# Mutating a nanobody against a DUF1843 domain-containing protein

The target, a DUF1843 domain-containing protein: MKNFANAEFSPEVIDLMTIALEAAVATLPEPVHSSHVNALAESILRTAGAGERDILNLQRIALMELQLATRN

The starting binder, a 116-residue nanobody: EVKLVESGGGLVQPGGSLRLSCAASGSTLKMSEMGWYRQTPGKQRDLVADITIDGRTNYGDSVKGRFTISRDNTKNTVYLQMNSLKPEDTAVYYCYGTLAGVLGYWGQGTQVTVSS

Structure prediction before any mutation:
């Protein structure tokens, strides 16, 4: 059976995570690399898992973590 | 709100064909993976087929050679061509898709019934 990492979240929280992901990706310069999009989604999933529900916070934390991950 | 909407299910005779469609809406992002699972009452969902955004496919053993998965990335839509249908293919077929490789979504399911 396929288990998604977001399986335990309500549909409302999944929608918040999706909106945050879209907003974060929209700030990336073209061309957008799939590895960067994946990293943003993983950050949003982890941060929402810790209880965060504010779309702007999810977005901002994900972008900050991406920047830290890509400095090398 | 991301929604996956299946269509194309129905009743068909053994040996017949059906084509399922599943359109993803509510996101500006393209699905990284899309596919189909099926479920009969009292059983877990079984993989039917999936396809990545770059076109790599995977099939369940019981459907190889009879089913073909394809996608139209411009429409964020996945298709399942089901040929040589058997009574054992009777199930609810669920579309699924992922965003960014990690956020997963399920459709509501469409009934396929293969019976005389």
């Amino acid at each position: 059976m396929k288990n998604f990492a977001n399986a335990e979240f309500s549909p409302e929280v999944i929608d918040l995570m999706t909106i945050a992901l879209e907003a974060a990706v929209a700030t990336l310069p073209e061309p957008v690399h799939s590895s960067h999009v994946n990293a943003l989604a993983e950050s949003i999933l982890r941060t929402a898992g810790a209880g965060e529900r504010d779309i702007l916070n999810l977005q901002r934390i994900a972008l900050m973590e991406l920047q830290l991950a890509t400095r090398n | 709100e991301v929604k996956l909407v299946e269509s194309g299910g129905g009743l068909v005779q053994p040996g017949g064909s059906l084509r399922l469609s599943c359109a993803a809406s509510g996101s500006t992002l393209k699905m990284s993976e899309m596919g189909w699972y099926r479920q009969t009452p009292g059983k877990q969902r079984d993989l039917v087929a999936d396809i990545t955004i770059d076109g790599r496919t995977n099939y369940g053993d019981s459907v190889k050679g009879r089913f073909t998965i394809s996608r139209d990335n411009t429409k964020n839509t996945v298709y399942l061509q089901m040929n040589s249908l058997k009574p054992e293919d009777t199930a609810v077929y669920y579309c699924y898709g992922t965003l960014a490789g990690v956020l997963g979504y399920w459709g509501q399911g469409t009934q396929v019934t293969v019976s005389s």

Numbering runs sequentially along each chain, not by an antibody scheme. All structures and binding effects here are computational predictions rather than experimental measurements.

The site combines the target's N-terminal loop, including K2, F4 and N6, with helical stretches spanning I14 to V25 and V37 to L45. The binder's CDR1 lies by target L21, E22 and V25, while CDR3 reaches both the loop and the helices, assisted by framework residues. Each variant is compared with the reference, the best design up to that point.

## Y105G

What happens when Y105G removes an aromatic side chain from CDR3?

Predicted binding is sharply reduced, and the reference stays. Y105 rests against target I14 and hydrogen-bonds to T18. Glycine can do neither, and the variant cannot be placed reliably on the target, suggesting that this side chain helps anchor the loop.

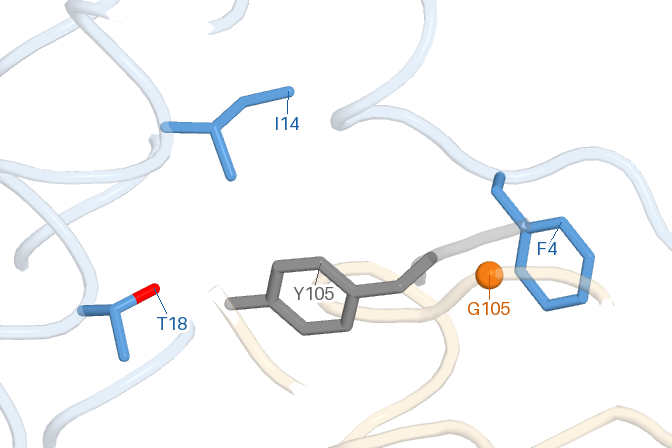
Y105G near target F4, I14 and T18, with the old side chain gray, the new residue orange and the target's residues blue. The close-ups each come from a single predicted structure, whose polar contacts are dashed; a bond that most other predictions lack is treated as absent in the text.

## G26D and L103G

How does the binder fare with G26D in CDR1 and L103G in CDR3?

The pair underperforms badly in silico and is dropped. G26 only grazes target E22, while L103 contacts target N6. No dependable model of the new complex emerges. Aspartate might repel E22, and glycine gives up nonpolar bulk, but their effects cannot be separated.

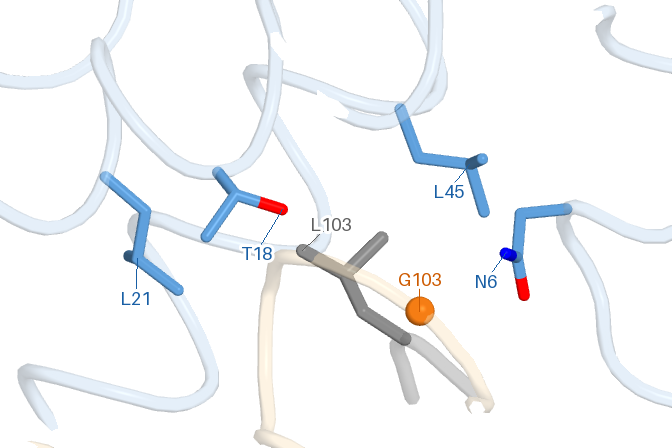
L103G, laid onto the earlier design's pose, with target N6, T18, L21 and L45.

## A100G

What does A100G, the loss of a methyl group in CDR3, do?

Predicted binding is improved, and this variant becomes the reference. A100 leans on target V37, whereas glycine only skims V37, N38 and A41. Binder V102 also gains contact with target E42. Extra room or backbone freedom may let the loop settle against this helix.

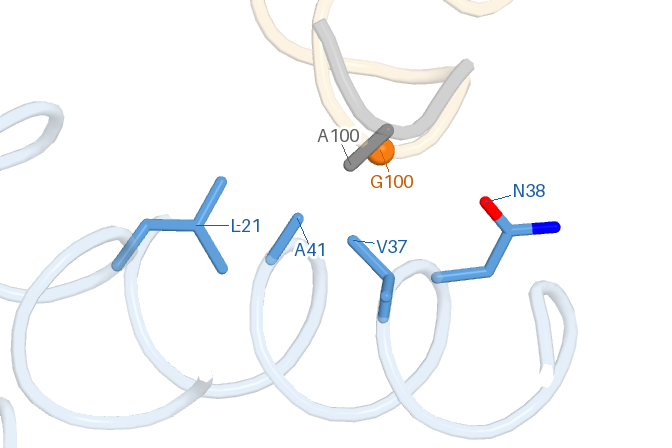
A100G beside target V37, N38 and A41.

## L103Y

How does L103Y, an aromatic replacement in CDR3, compare?

It is disfavored by the calculation and set aside. In this reference, leucine touches target N6 and M17. Tyrosine instead meets M17, L21 and A41 and hydrogen-bonds to the A41 backbone, while binder E33 picks up a salt bridge to target K2. These apparent gains leave the outcome unexplained.

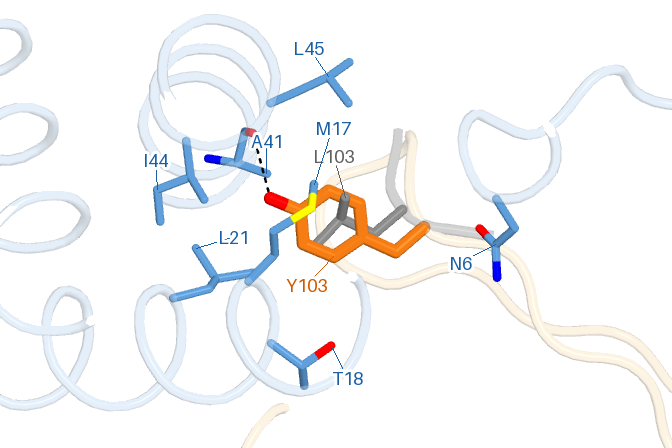
L103Y among target N6, M17, L21 and A41.

## L103F

What about L103F, a ring without the hydroxyl?

Predicted binding is essentially unchanged, so leucine stays. Phenylalanine gives up target N6 and spreads across M17, L21, A41, I44 and L45. This nonpolar patch seems to have room for a ring, but wider contact alone brings no advantage.

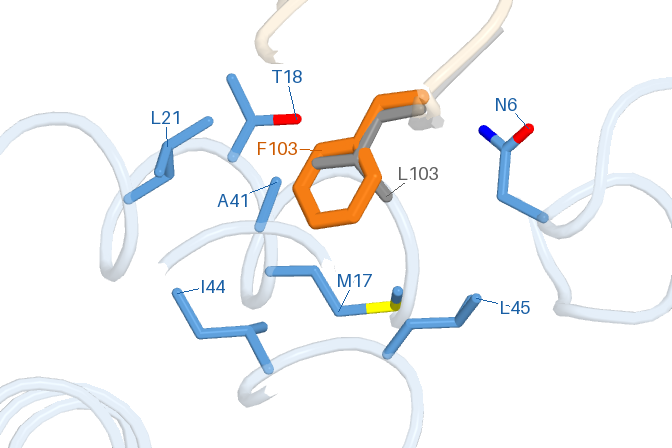
L103F with target M17, L21, A41, I44 and L45.

## Y105F

What follows when Y105F removes a hydroxyl from CDR3?

This variant outperforms the reference in silico and replaces it. The ring stays against target I14, while the hydrogen bond to T18 disappears. That bond may not repay the cost of taking the hydroxyl out of water. Together with Y105G, this points to the ring as the useful part.

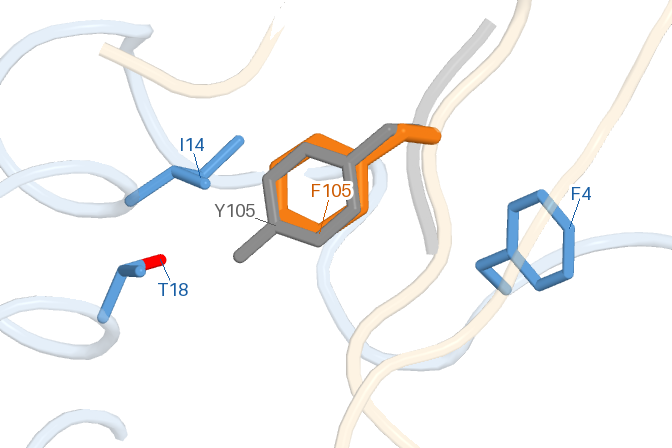
Y105F near target F4, I14 and T18.

## T98I and L103Y

How do T98I and L103Y perform together in CDR3?

They are predicted to strengthen binding, and both enter the reference. T98 contacts target F4; isoleucine also reaches K2, whose long hydrocarbon stem suits a nonpolar neighbor. Y103 trades leucine's N6 contact for L21, A41 and L45, keeps M17, and hydrogen-bonds to the A41 backbone. Binder V2 now meets target T18, and binder L99 meets target L21.

L103Y alone was disfavored earlier, but that background had Y105 and T98I is never tested alone, so neither mutation can be given the credit.

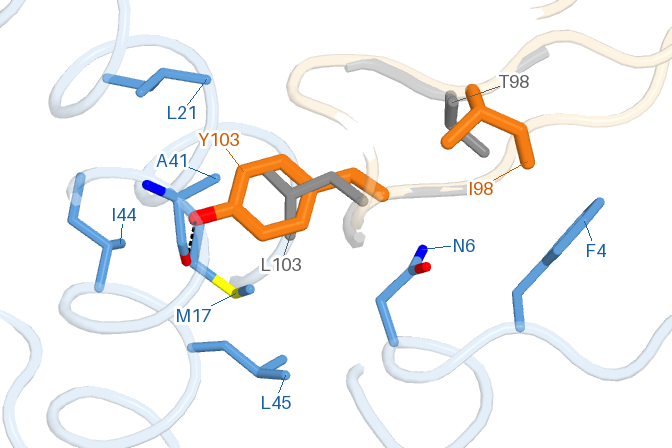
T98I and L103Y with target F4, M17, L21, A41 and L45.

## G100A and G101K

What is the effect of giving adjacent CDR3 glycines side chains, with G100A and G101K?

Predicted binding is reduced, and both glycines stay. In the current reference, the G100 backbone hydrogen-bonds to target N38; alanine loses this bond and touches V37. Lysine lies against N38, which G101 hardly reaches. The result agrees with the earlier preference for G100, though lysine may contribute too.

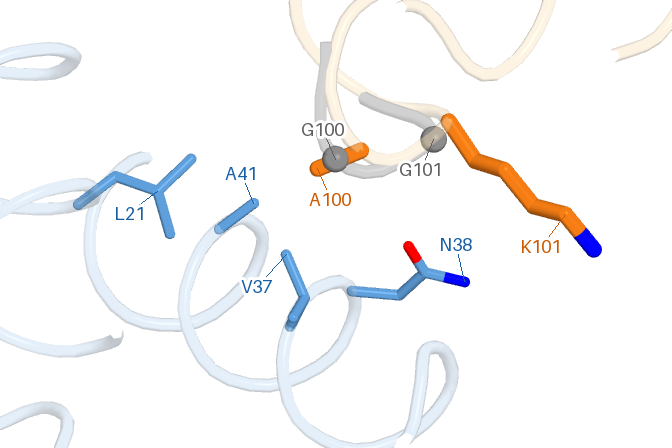
G100A and G101K beside target V37 and N38.

## L29W

How does L29W, a much larger side chain in CDR1, fare?

The calculation strongly disfavors it, so L29 remains. Leucine nestles against target L21, E22 and V25, but tryptophan retains only V25. Binder V2 and L99 also lose their contacts with target T18 and L21. The indole ring is probably too bulky and pushes the binder off this helix.

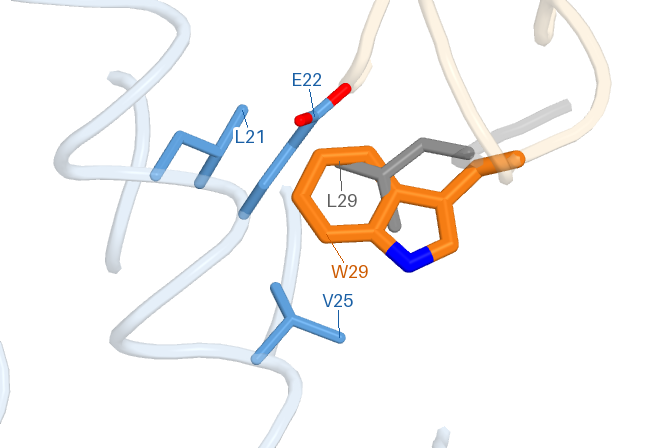
L29W with target L21, E22 and V25.

## V102I

What does one additional carbon in CDR3, from V102I, change?

The variant underperforms in silico and is not kept. Valine sits against target A41, E42 and L45, while isoleucine keeps A41 and E42 but loses L45. Both are branched and nonpolar, so the difference likely lies in shape.

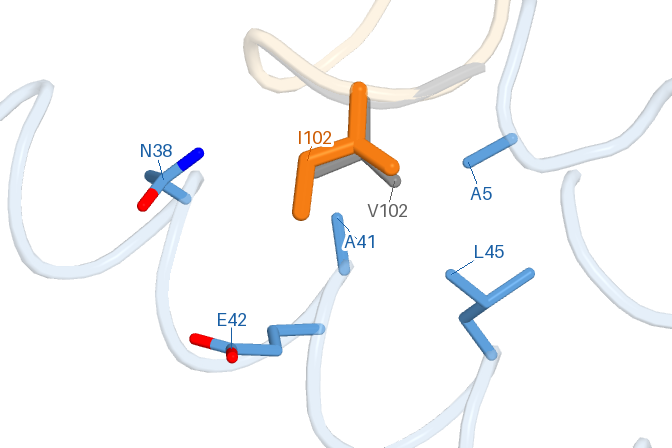
V102I by target A41, E42 and L45.

## G104R

What happens when G104R puts a long, positive side chain in CDR3?

It is predicted to weaken binding greatly, and glycine stays. Arginine preserves the backbone hydrogen bond to target N6 and adds contact with F4. However, target K2 loses its salt bridge to binder E33 and its contacts with binder Y37 and Y96. The new side chain may displace the target's N-terminal loop.

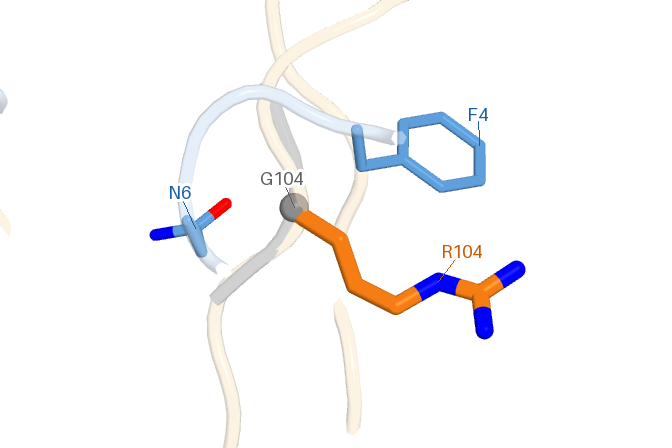
G104R next to target F4 and N6.

## L99I and G104Q

How does the CDR3 pair L99I and G104Q compare?

Predicted binding falls steeply, leaving the reference in place. L99 lies against target T18 and L21, which isoleucine only brushes. Q104 keeps the bond to target N6 and touches F4. Binder V102 and Y103 gain contact with target A5, but binder Y37 and Y96 lose target K2, and binder V2 loses target T18. Either mutation could be responsible.

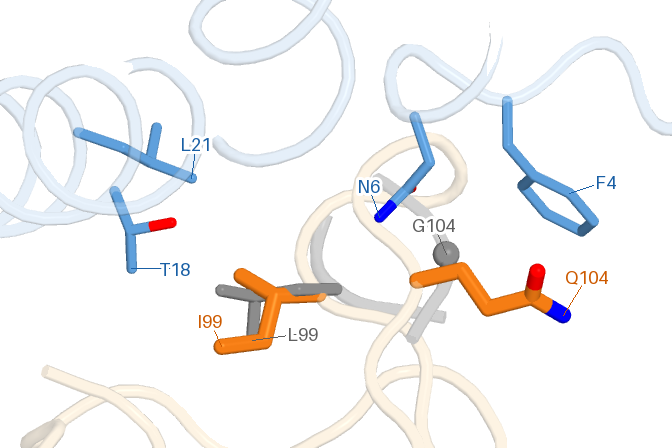
L99I and G104Q with target F4, N6, T18 and L21.

## Y103I and G104I

What comes of neighboring isoleucines in CDR3, through Y103I and G104I?

This variant underperforms by a wide margin in silico and is discarded. I103 retains only target M17, giving up tyrosine's contacts with L21, A41 and L45 and its hydrogen bond. I104 touches target F4 and still bonds to N6. Binder V2, Y96 and L99 lose target T18, F4 and L21, respectively. Poorer filling at 103 and crowding at 104 are both plausible.

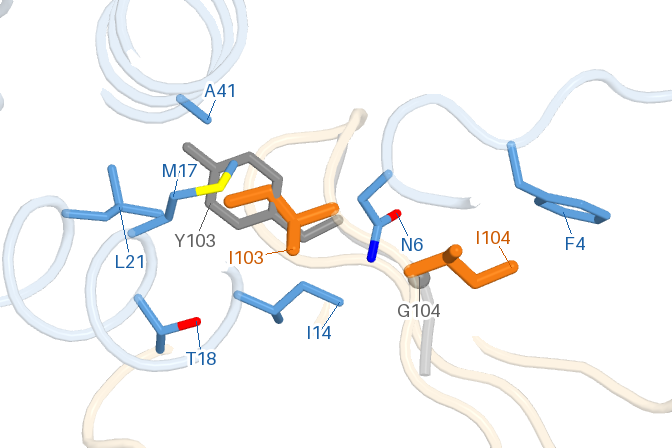
Y103I and G104I with target F4, N6, M17, L21 and A41.

## F105Y

What does restoring the hydroxyl with F105Y do in the present background?

Predicted binding is greatly reduced, so F105 stays. Tyrosine keeps the contact with target I14 and regains the hydrogen bond to T18, but binder V2 loses its own contact with T18. The hydroxyl may compete for that space. Phenylalanine is thus preferred over tyrosine in both backgrounds.

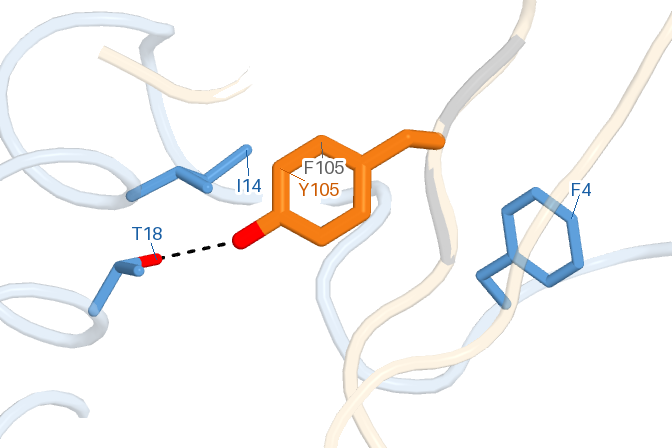
F105Y near target F4, I14 and T18.

## I98V and G101E

How do I98V and G101E affect CDR3?

The pair is heavily disfavored by the calculation and is not adopted. The shorter valine keeps target F4 but no longer reaches K2. Glutamate rests on target N38, which glycine only grazes, and binder L99 loses target L21. Lost nonpolar contact or a less flexible loop could each contribute.

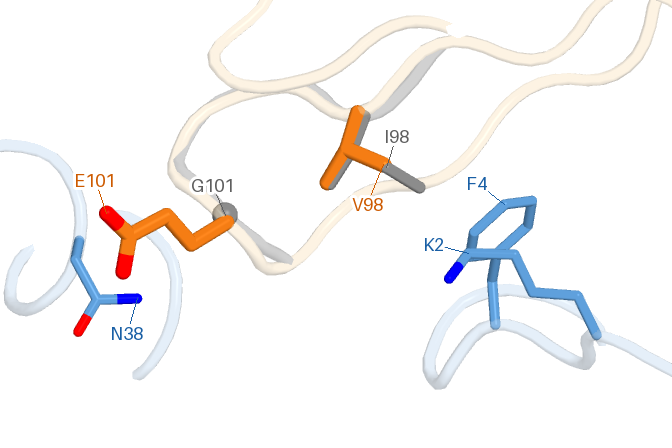
I98V and G101E with target K2, F4 and N38.

## G104E

What about a negative charge in CDR3, from G104E alone?

It is predicted to weaken binding markedly, and G104 remains. Glutamate keeps the backbone bond to target N6 and meets F4, while binder V102 and Y103 gain target A5. Yet binder E1, V2 and E33 lose their interactions with target D15, T18 and K2, respectively. Since opposite charges both fare poorly here, bulk or backbone geometry is the likelier problem.

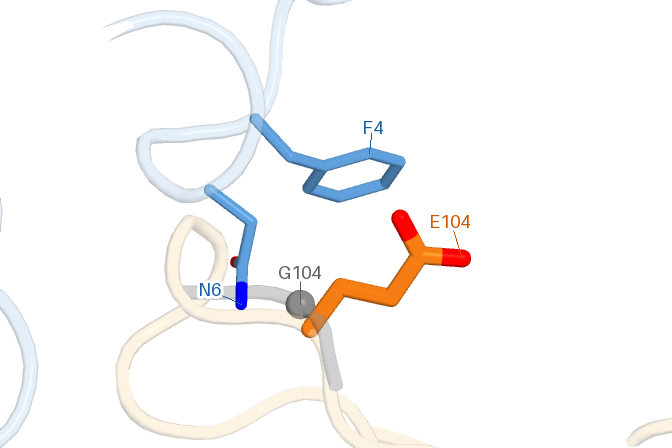
G104E next to target F4 and N6.

## T28N and Y103Q

How does the binder respond to T28N in CDR1 with Y103Q in CDR3?

It falls far behind in silico, and neither mutation is kept. T28 bonds to target E22 through its backbone, and Y103 covers target M17, L21, A41 and L45. The variant's placement is too uncertain to assign new contacts. Polar glutamine seems ill suited to that patch, but its effect is not isolated.

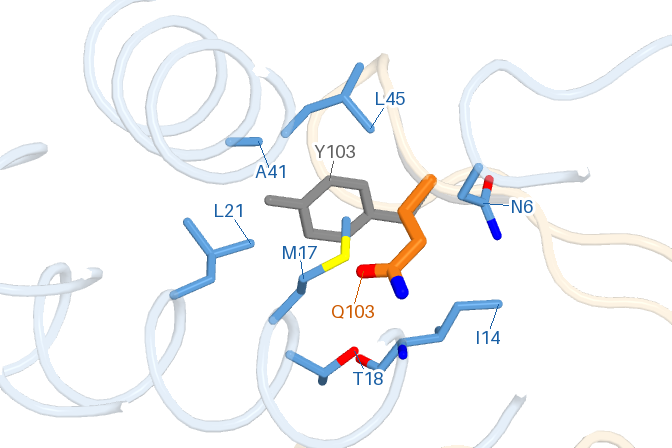
Y103Q, laid onto the earlier design's pose, with target M17, L21, A41 and L45.

## T28R and Y96Q

What results from T28R in CDR1 together with Y96Q in CDR3?

Predicted binding is much reduced, and the reference holds. R28 keeps the backbone bond to target E22 and also lies against that residue. Q96 retains target F4 but loses tyrosine's contact with K2. Binder E33 and Y37 lose K2 as well, although binder W106 gains target M1. The ring at 96 may help hold K2, but R28 could share responsibility.

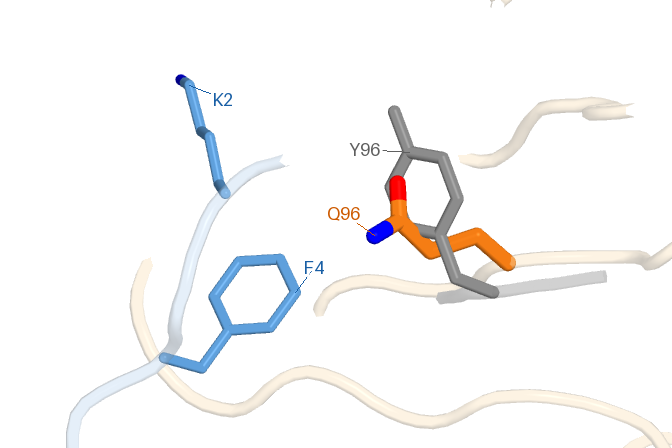
Y96Q beside target K2 and F4.

## V102F

How does an aromatic ring in CDR3, from V102F, compare with valine?

The calculation disfavors it strongly, so valine stays. Phenylalanine keeps target A41 and E42 but exchanges L45 for N38, and binder G100 loses its backbone bond to N38. As with isoleucine, a larger side chain loses L45, suggesting a space that fits valine closely.

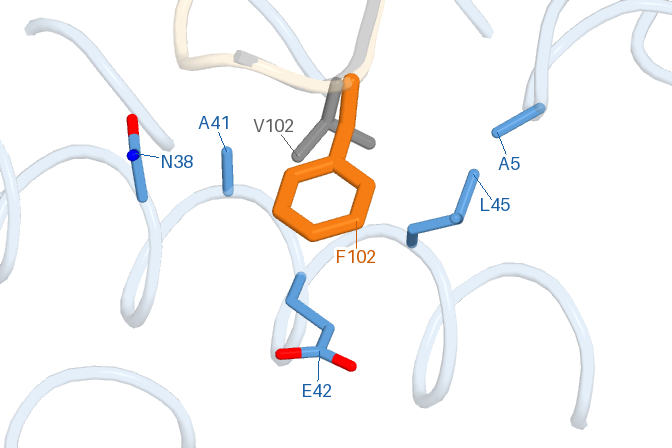
V102F by target N38, A41, E42 and L45.

## The resulting design

The best design overall carries T98I, A100G, L103Y and Y105F, all in CDR3. It far outperforms the starting nanobody in silico, and its interface is modelled with confidence.

Its sequence: EVKLVESGGGLVQPGGSLRLSCAASGSTLKMSEMGWYRQTPGKQRDLVADITIDGRTNYGDSVKGRFTISRDNTKNTVYLQMNSLKPEDTAVYYCYGILGGVYGFWGQGTQVTVSS

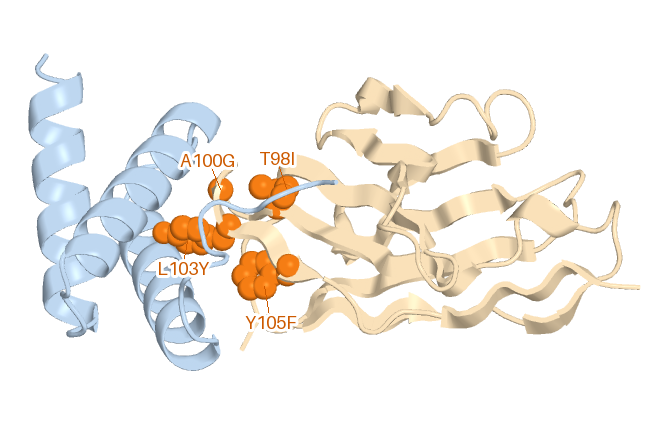
The whole final complex, with the target pale blue, the binder pale orange and the side chains that differ from the start as orange spheres.

## What this target wants from a binder

Along the helices, the predictions favor nonpolar side chains of closely matched size: binder L29 against target L21, E22 and V25, V102 against target A41, E42 and L45, and F105 against target I14. Binder Y103 covers target M17, L21, A41 and L45, although it is favored only in a design that also has I98 and F105. Binder V2 and L99 add contact with target T18 and L21.

At the target's N-terminal loop, the favored arrangement places binder Y96, I98 and W106 around K2 and F4, with binder Y37 and the E33 salt bridge also holding K2. Glycine is preferred at binder positions 100 and 104, whose backbones bond to target N38 and N6. Binder E1, S27 and T28 supply further hydrogen bonds to target D15 and E22.

The predictions argue against enlarging binder residues 29 or 102, adding a side chain at 104, and either removing the ring or restoring the hydroxyl at 105. Side chains at 101 are also disfavored, though only tested alongside other mutations. Throughout, a new contact or hydrogen bond counts for little if it unsettles the rest of the modelled interface.